Reading a two-helix binder against KhpA, one replacement at a time

The target is KhpA from the Microgenomates group, a small RNA-binding protein of the KH-domain family. The chain shown may be one domain of it.

Target sequence: MLNLTKYLVSNLVDHPESVLVTENIDESNTHLISITVDPVDMGKVIGKGGKIINAIRELVKVKAIKQGLRVRVMLTDQNQTDSSFPSAPPATLPENE

The binder is a 64-residue miniprotein, and this is the first template:

Starting design: NEAEHHSSSMAAILKKLNKLAEKPIDIILPRIREKIKKKKPDLSDKEINKILKKIKDRILNMVQ

Here is the predicted structure of the unmutated complex.
């Protein structure tokens, strides 16, 4: 799942050298795929109406089902340490969807 | 008979899963095309289509 996710995101962004994809497993045995990109590339990964990040999630989900795994895909900011984590600002991430 | 039926059911499930990948790929590829055109505006549509086909084939291989 990491290679697929990294390949998709790296082809969409202007700064592929800044792309980081990690995988962690939570207590529910759900594989958490975390995507970090340069802040200028966030909109390219999300797409209008979130359609690009949703398409990425669907492809990763197909791969996960074939492997018998549950998956969640998250998009996170690089160098975003302000109030973004404790707040839920409605204008920034697909969380509002 | 049960073994054959089970094997056939698994193949049908995998075929359905591979078909589910087609729509998200068709959503993503136009965005990759836009990036390529922006970064290399002197490429012809034929050259861009060749690059996009290689990317699509790579994605399909990784989804397997």
């Amino acid at each position: 799942m990491l290679n697929l996710t990294k390949y998709l995101v790296s082809n969409l962004v202007d700064h592929p050298e800044s792309v980081l994809v990690t995988e962690n497993i939570d207590e529910s045995n759900t594989h958490l795929i975390s995507i970090t990109v340069d802040p200028v590339d966030m909109g390219k990964v999300i797409g209008k109406g979130g359609k690009i990040i949703n398409a990425i999630r669907e492809l990763v989900k197909v791969k996960a089902i074939k492997q018998g795994l549950r998956v969640r895909v998250m998009l996170t900011d690089q160098n975003q340490t302000d109030s973004s984590f404790p707040s839920a600002p409605p204008a920034t991430l697909p969380e509002n969807e | 008979n049960e073994a054959e039926h089970h094997s056939s059911s698994m193949a049908a499930i995998l075929k359905k899963l591979n078909k589910l990948a087609e729509k998200p790929i068709d959503i993503i590829l136009p965005r990759i095309r836009e990036k390529i055109k922006k970064k290399k505006p002197d490429l012809s549509d034929k050259e861009i289509n060749k690059i996009l086909k290689k990317i699509k084939d790579r994605i399909l291989n990784m989804v397997q």

The site poses a mixed chemical problem. Its helices offer a greasy surface, including Leu4, Tyr7, Leu8, Leu12, Ile52, Ala55, Ile56, Leu59 and Val62. Around that surface sit charged groups: Lys44, Lys51, Lys63, Lys66, Glu58 and Asp14. A binder must cover the grease without stranding the charges. The template tries this with two helices, the first spanning most of the site and the second resting near Tyr7 and Leu4.

Structures and outcomes here are computed, not measured: every effect reported rests on how a structure prediction model rates the interface. Whether any of these designs binds is unknown. Each design carries its replacements together and is compared with the template, the best design so far.

What happens when two positions on the binder's first helix change together, N18Y and I32S?

Prediction: the design comes out behind, and the template stays. Binder Asn18 hydrogen-bonds to target Lys66, while Tyr18 makes no steady contact. Ile32 covers the target's Asn11 and Leu12; Ser32 instead hydrogen-bonds to the backbone of Asn11. A likely reason is that small, polar serine leaves Leu12 less covered, though the pair can't be separated.

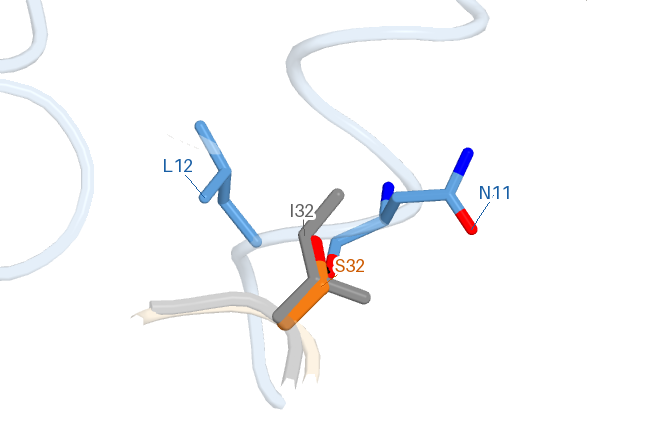
Close-up of I32S beside the target's Asn11 and Leu12, with the old side chain gray, the new one orange and the target's residues blue. Here and below, any dashes link polar atoms that lie close in one sampled model; the text follows the consensus of the predictions, so the two can differ.

Can the middle of the first helix take a charge and a proline, I25E and I28P?

Prediction: this design comes out far behind, so the template is unchanged. Ile25 rests on target Leu59, and Glu25 has no steady contact. Ile28 covers target Ala55 and Ile56, whereas Pro28 only grazes Leu12, Ile52 and Ala55. The probable cause is lost greasy contact, with a charge now placed near a nonpolar patch.

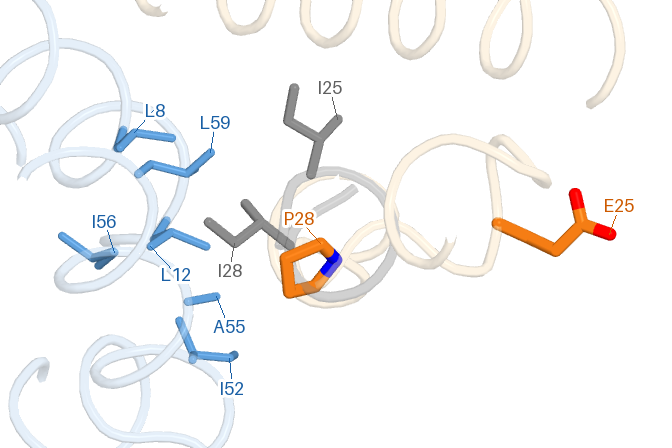
Close-up of I28P and I25E, with the target's Leu12, Ala55, Ile56 and Leu59 among the residues drawn.

How much do two gentle replacements matter, N18Q on the first helix and I59V on the second?

Prediction: the design comes out about level, and the template is kept. Gln18 preserves the hydrogen bond to target Lys66. Val59 still covers the target's Tyr7 and Leu8, as Ile59 does, and also reaches Leu59. Both replacements keep the character of the original side chain, which plausibly explains the small effect.

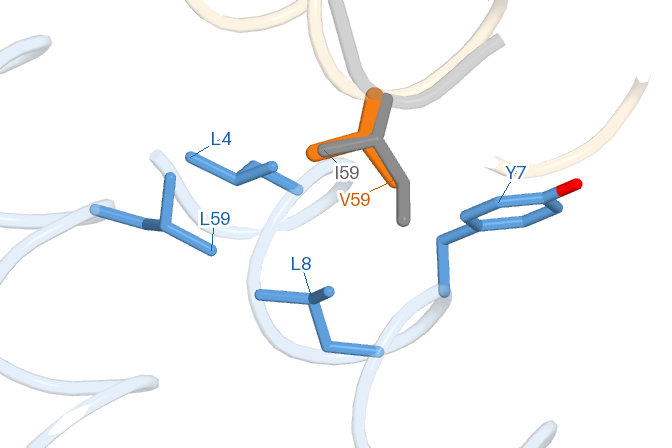
Close-up of I59V with the target's Tyr7, Leu8 and Leu59.

What if position 18 gains a negative charge and position 24 a larger greasy side chain, N18D with P24L?

Prediction: the design comes out ahead and becomes the new template. Asp18 trades the hydrogen bond to target Lys66 for a salt bridge. Leu24 touches the same target residues as Pro24 did: Ala55, Glu58 and Leu59. Opposite charges at position 18 may help, as may leucine's greater bulk, but this design doesn't show which replacement matters.

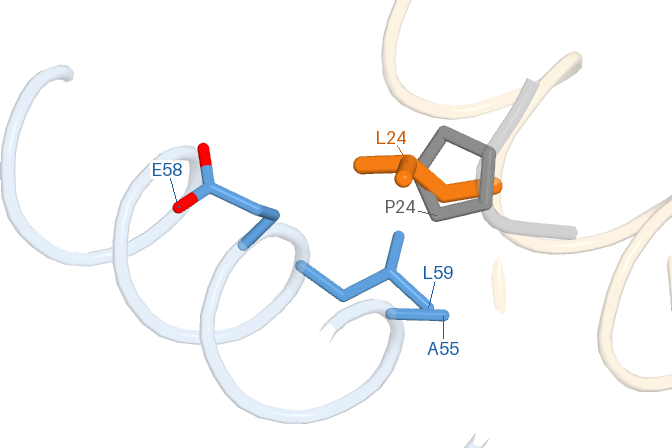
Close-up of P24L with the target's Ala55, Glu58 and Leu59.

Near the end of the second helix, can polar side chains stand in for greasy ones, M62H and V63Q?

Prediction: the design comes out behind, and the template with Asp18 and Leu24 remains. His62 still touches the target's Leu4 and Tyr7, and adds Asn3. Val63 covers target Leu4 and Val62, while the side chain of Gln63 hydrogen-bonds to the backbone of Leu59. Swapping nonpolar surface for polar surface beside Leu4 is a reasonable suspect.

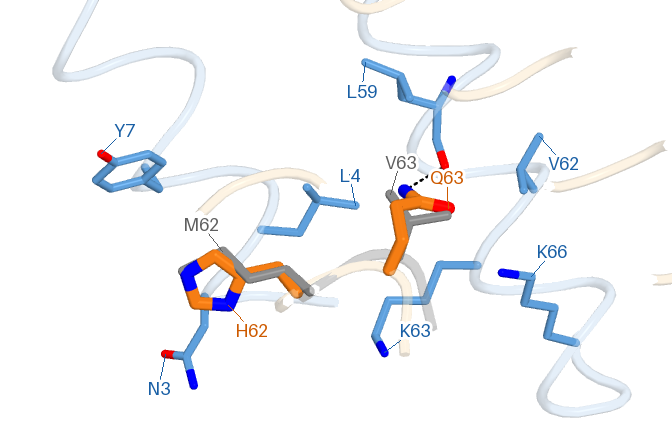
Close-up of M62H and V63Q with the target's Asn3, Leu4, Tyr7 and Leu59 among the residues drawn.

What follows from removing the charge at one end of the first helix and reshaping it at the other, D18V and K38R?

Prediction: the design comes out about level, so the template stays. Val18 loses the salt bridge to target Lys66 and makes no steady contact. Arg38 keeps Lys38's salt bridge with target Asp14 and also lies against Lys44, despite their like charges. Any effects may offset each other, but the contacts can't settle that.

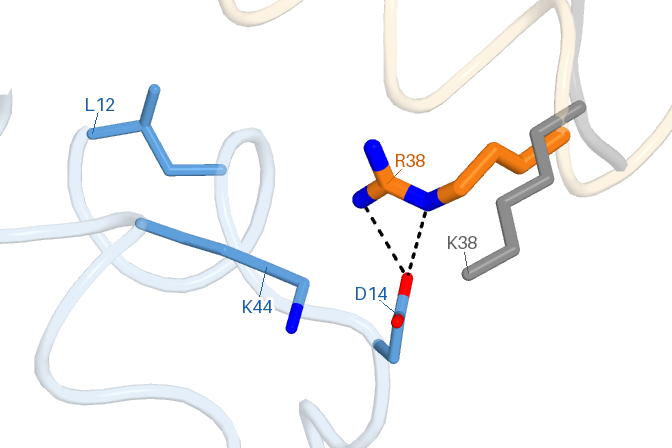
Close-up of K38R with the target's Leu12, Asp14 and Lys44.

On the second helix, what do I55L and I59P do together?

Prediction: the design comes out far behind, and the template holds. Yet the listed contacts survive: Leu55 still touches target Tyr7, and Pro59 still touches Tyr7 and Leu8. Contacts alone therefore don't explain the drop. Proline commonly disturbs the middle of a helix, which makes I59P the likelier culprit, though this is only an inference.

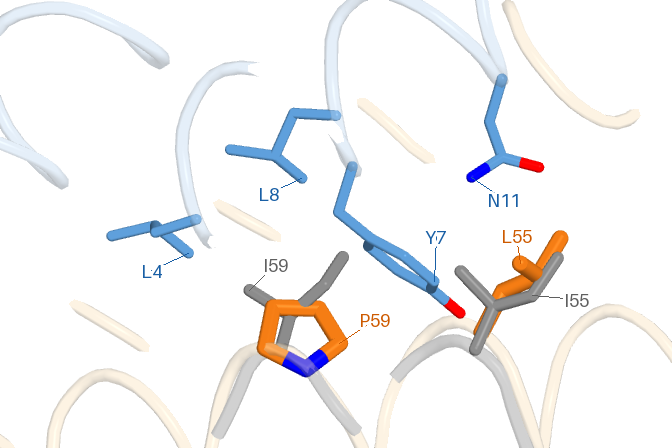
Close-up of I59P and I55L with the target's Leu4, Tyr7, Leu8 and Asn11.

Does the first helix need exactly the template's acid and leucine, or will D18E and L24Q serve?

Prediction: this design comes out about level, leaving the template in place. Glu18 has the same charge as Asp18 but makes no steady contact with target Lys66. Gln24 still touches the target's Ala55, Glu58 and Leu59. A polar side chain may be tolerated at position 24 because its surroundings include charged Glu58 as well as greasy residues.

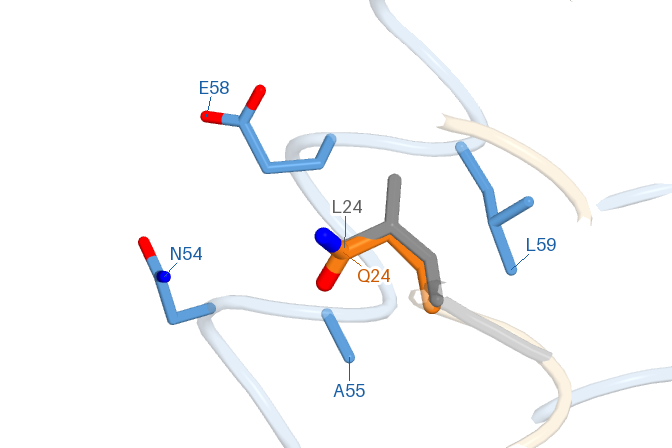
Close-up of L24Q with the target's Ala55, Glu58 and Leu59 among the residues drawn.

What if each helix gives up an isoleucine for something polar, I28S and I55E?

Prediction: the design comes out far behind, and the template is retained. Ile28 covers target Leu12 and Ala55; Ser28 merely brushes Leu12 and Ile52. Glu55 replaces greasy contact with target Tyr7 by a hydrogen bond. The salt bridge between binder Asp18 and target Lys66 also disappears. Loss of nonpolar cover is the simplest reading, with the two replacements' shares unknown.

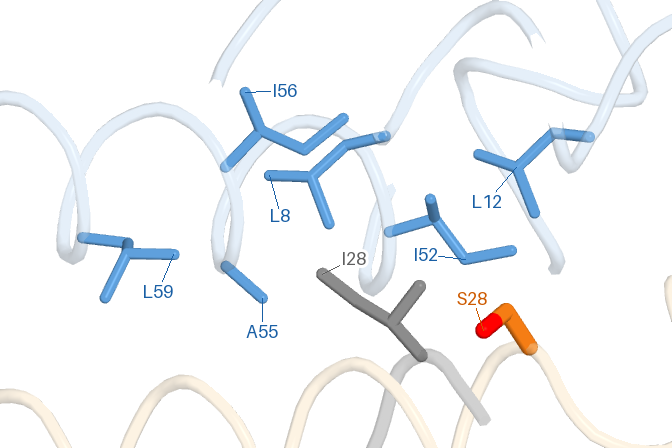
Close-up of I28S with the target's Leu12, Ile52, Ala55 and Ile56 among the residues drawn.

Could a large aromatic ring improve the far end of the first helix, in K35W with I55M?

Prediction: the design comes out behind, and the template carries on. Lys35 hydrogen-bonds to the backbone of target Ser10, Asn11 and Val13, and its chain lies along Asn11 and Leu12. Trp35 keeps only the Val13 hydrogen bond and the Leu12 contact. Met55 still touches Tyr7 and adds Asn11. The lost polar contacts at position 35 may be the cost.

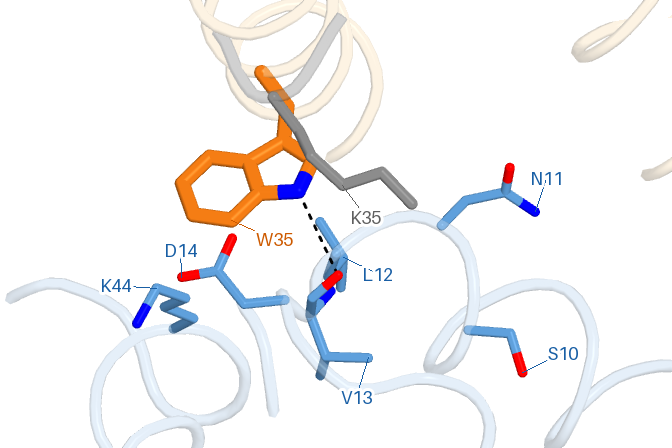
Close-up of K35W with the target's Ser10, Asn11, Leu12 and Val13 among the residues drawn.

Does it matter if the charge at position 18 is neutralized while a proline away from the target is trimmed, D18N and P30A?

Prediction: the design comes out about level, with no change of template. Asn18 exchanges the salt bridge for a hydrogen bond to the same target Lys66. Neither Pro30 nor Ala30 has steady target contact. Keeping a polar partner for Lys66 may be enough here.

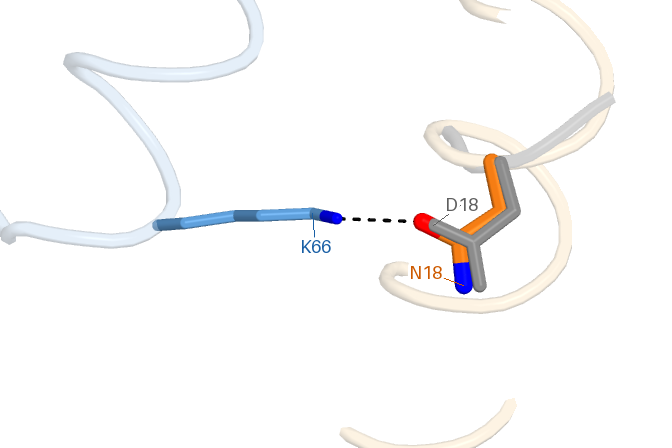
Close-up of D18N with the target's Lys66.

Can position 24 carry a positive charge while position 59 changes only its shape, L24K and I59L?

Prediction: the design comes out about level, and the template stands. Lys24 touches the target's Ala55, Glu58 and Leu59, just as Leu24 does. Leu59 of the binder still covers target Tyr7 and Leu8. Lysine's long chain and its charge, opposite to that of Glu58, plausibly suit this mixed spot.

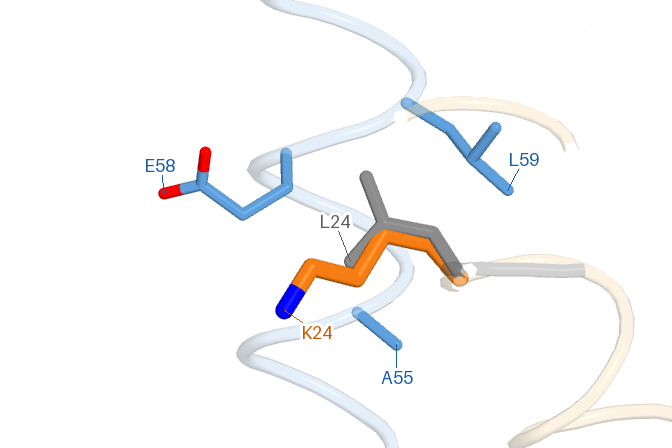
Close-up of L24K with the target's Ala55, Glu58 and Leu59.

What does a greasy side chain do at position 31, in R31M, alongside S9G near the start of the binder?

Prediction: the design comes out about level, so the template persists. Met31 touches target Leu12 and Ile52, as Arg31 does, and position 9 has no steady contact either way. The unchanged contacts fit the small effect.

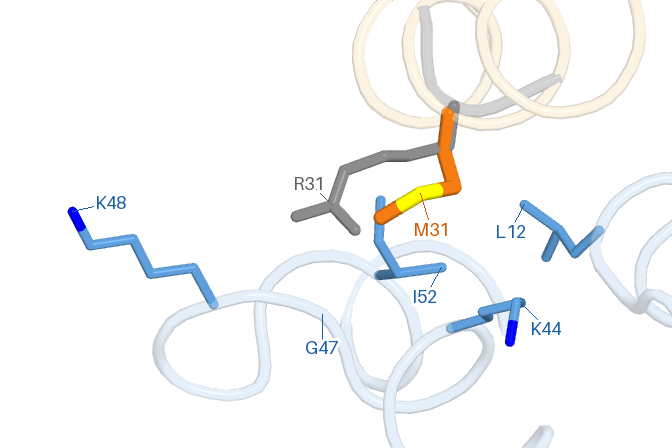
Close-up of R31M with the target's Leu12, Lys44 and Ile52 among the residues drawn.

And a neutral polar side chain at the same position, R31Q, now joined by K38R?

Prediction: the design comes out ahead and becomes the template. Gln31 keeps Arg31's contacts with target Leu12 and Ile52, and adds a hydrogen bond to the backbone of Lys44. Arg38 keeps the salt bridge with target Asp14 and lies against Lys44. The added hydrogen bond is a plausible gain, but the two replacements arrive together.

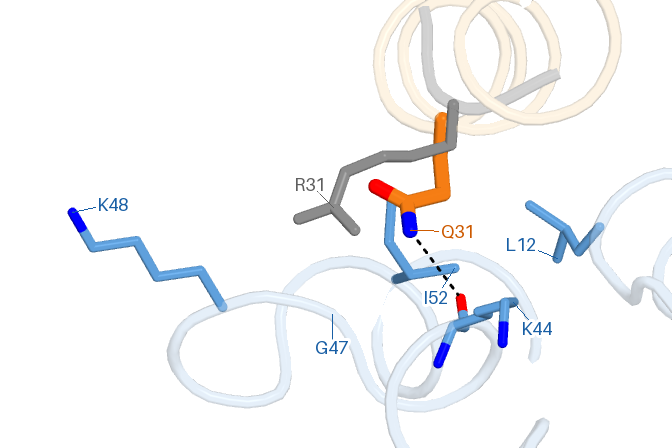
Close-up of R31Q with the target's Leu12, Lys44 and Ile52 among the residues drawn.

How does the new template respond to P30G and I32V, one position facing away from the target and one touching it?

Prediction: the design comes out about level, and the template is not replaced. Gly30, like Pro30, has no steady contact. Val32 still covers target Asn11 and Leu12. Some contacts elsewhere vanish, including Arg38 against Lys44, without a clear change in the outcome. Valine's similar greasy character may be sufficient at position 32.

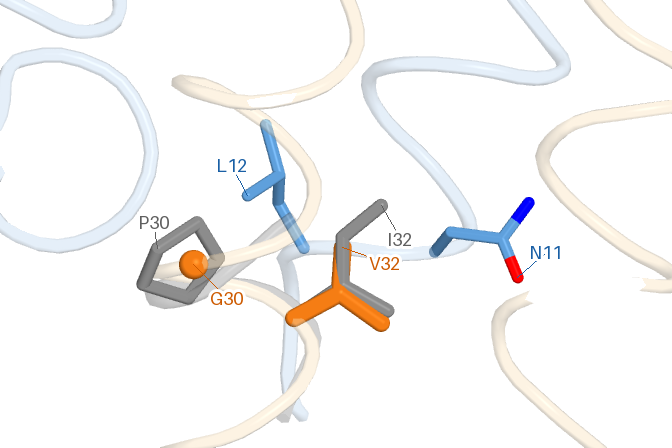
Close-up of I32V and P30G with the target's Asn11 and Leu12.

Does I32V behave differently when its companion is K54A, on the second helix?

Prediction: again the design comes out about level, and the template remains. Val32 holds the same contacts with target Asn11 and Leu12, while position 54 has no steady contact before or after. Slightly less bulk at position 32 seems tolerable.

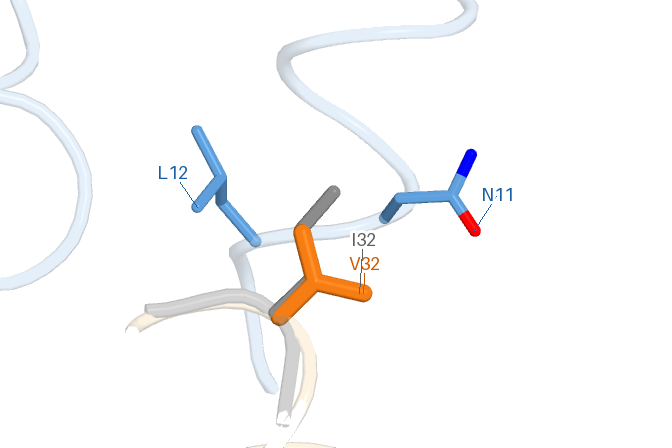
Close-up of I32V with the target's Asn11 and Leu12.

Finally, what if the first helix takes a glycine and a proline close together, A21G and L24P?

Prediction: the design comes out far behind, and the template is final. Pro24 touches the same target residues as Leu24, and position 21 only skims Leu59 and Val62 in both cases. What disappears is contact with target Val62 from binder Leu17 and Leu20. Glycine and proline both tend to weaken helices, which may shift these neighbors, but the contacts don't prove it.

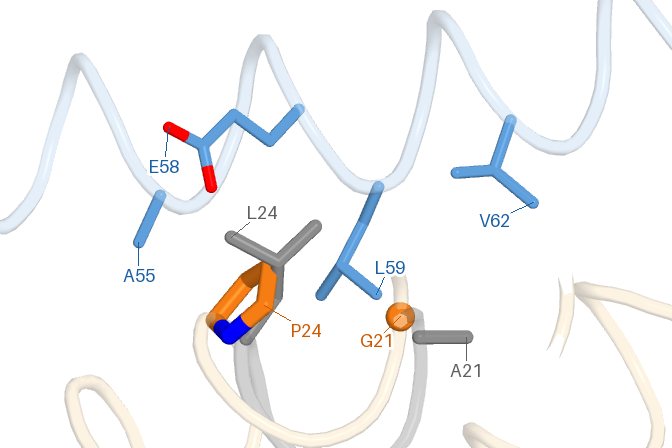
Close-up of L24P and A21G with the target's Ala55, Glu58, Leu59 and Val62.

The best design overall therefore carries N18D, P24L, R31Q and K38R. It comes out far ahead of the starting design in the prediction, and its modelled interface is a confident one.

Final design: NEAEHHSSSMAAILKKLDKLAEKLIDIILPQIREKIKRKKPDLSDKEINKILKKIKDRILNMVQ

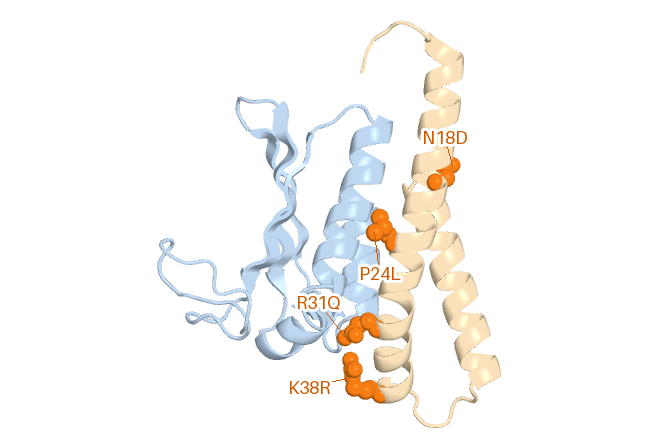
The whole final complex, with the target pale blue, the binder pale orange and the side chains that differ from the start shown as orange spheres.

What does this target want from a binder? The predictions favor a greasy core on the first helix. Ile28 is central, since both designs that replace it, with proline or serine, come out far behind, though each has a second replacement. Position 32 accepts valine as well as isoleucine; serine there belongs to a design that falls behind.

On the second helix, the predictions favor nonpolar side chains at positions 55, 59, 62 and 63, facing target Leu4, Tyr7 and Leu8. Position 59 accepts valine or leucine, but proline is best avoided. Glutamate at 55, and the pair His62 and Gln63, also appear only in designs that lose ground.

Around the edges, polarity has its place. Lys35 suits the target's exposed backbone better than tryptophan appears to, and position 38 favors a positive charge facing Asp14. Position 31 tolerates methionine, while glutamine is part of a design that gains. Position 18 can pair with Lys66, but the level result with valine warns against calling that salt bridge essential. Position 24 tolerates leucine, glutamine or lysine; proline's return there, beside a new glycine at 21, coincides with a large loss. The broad advice is to keep the greasy center covered, place polar groups where the target offers partners, and avoid replacements likely to disrupt the helices.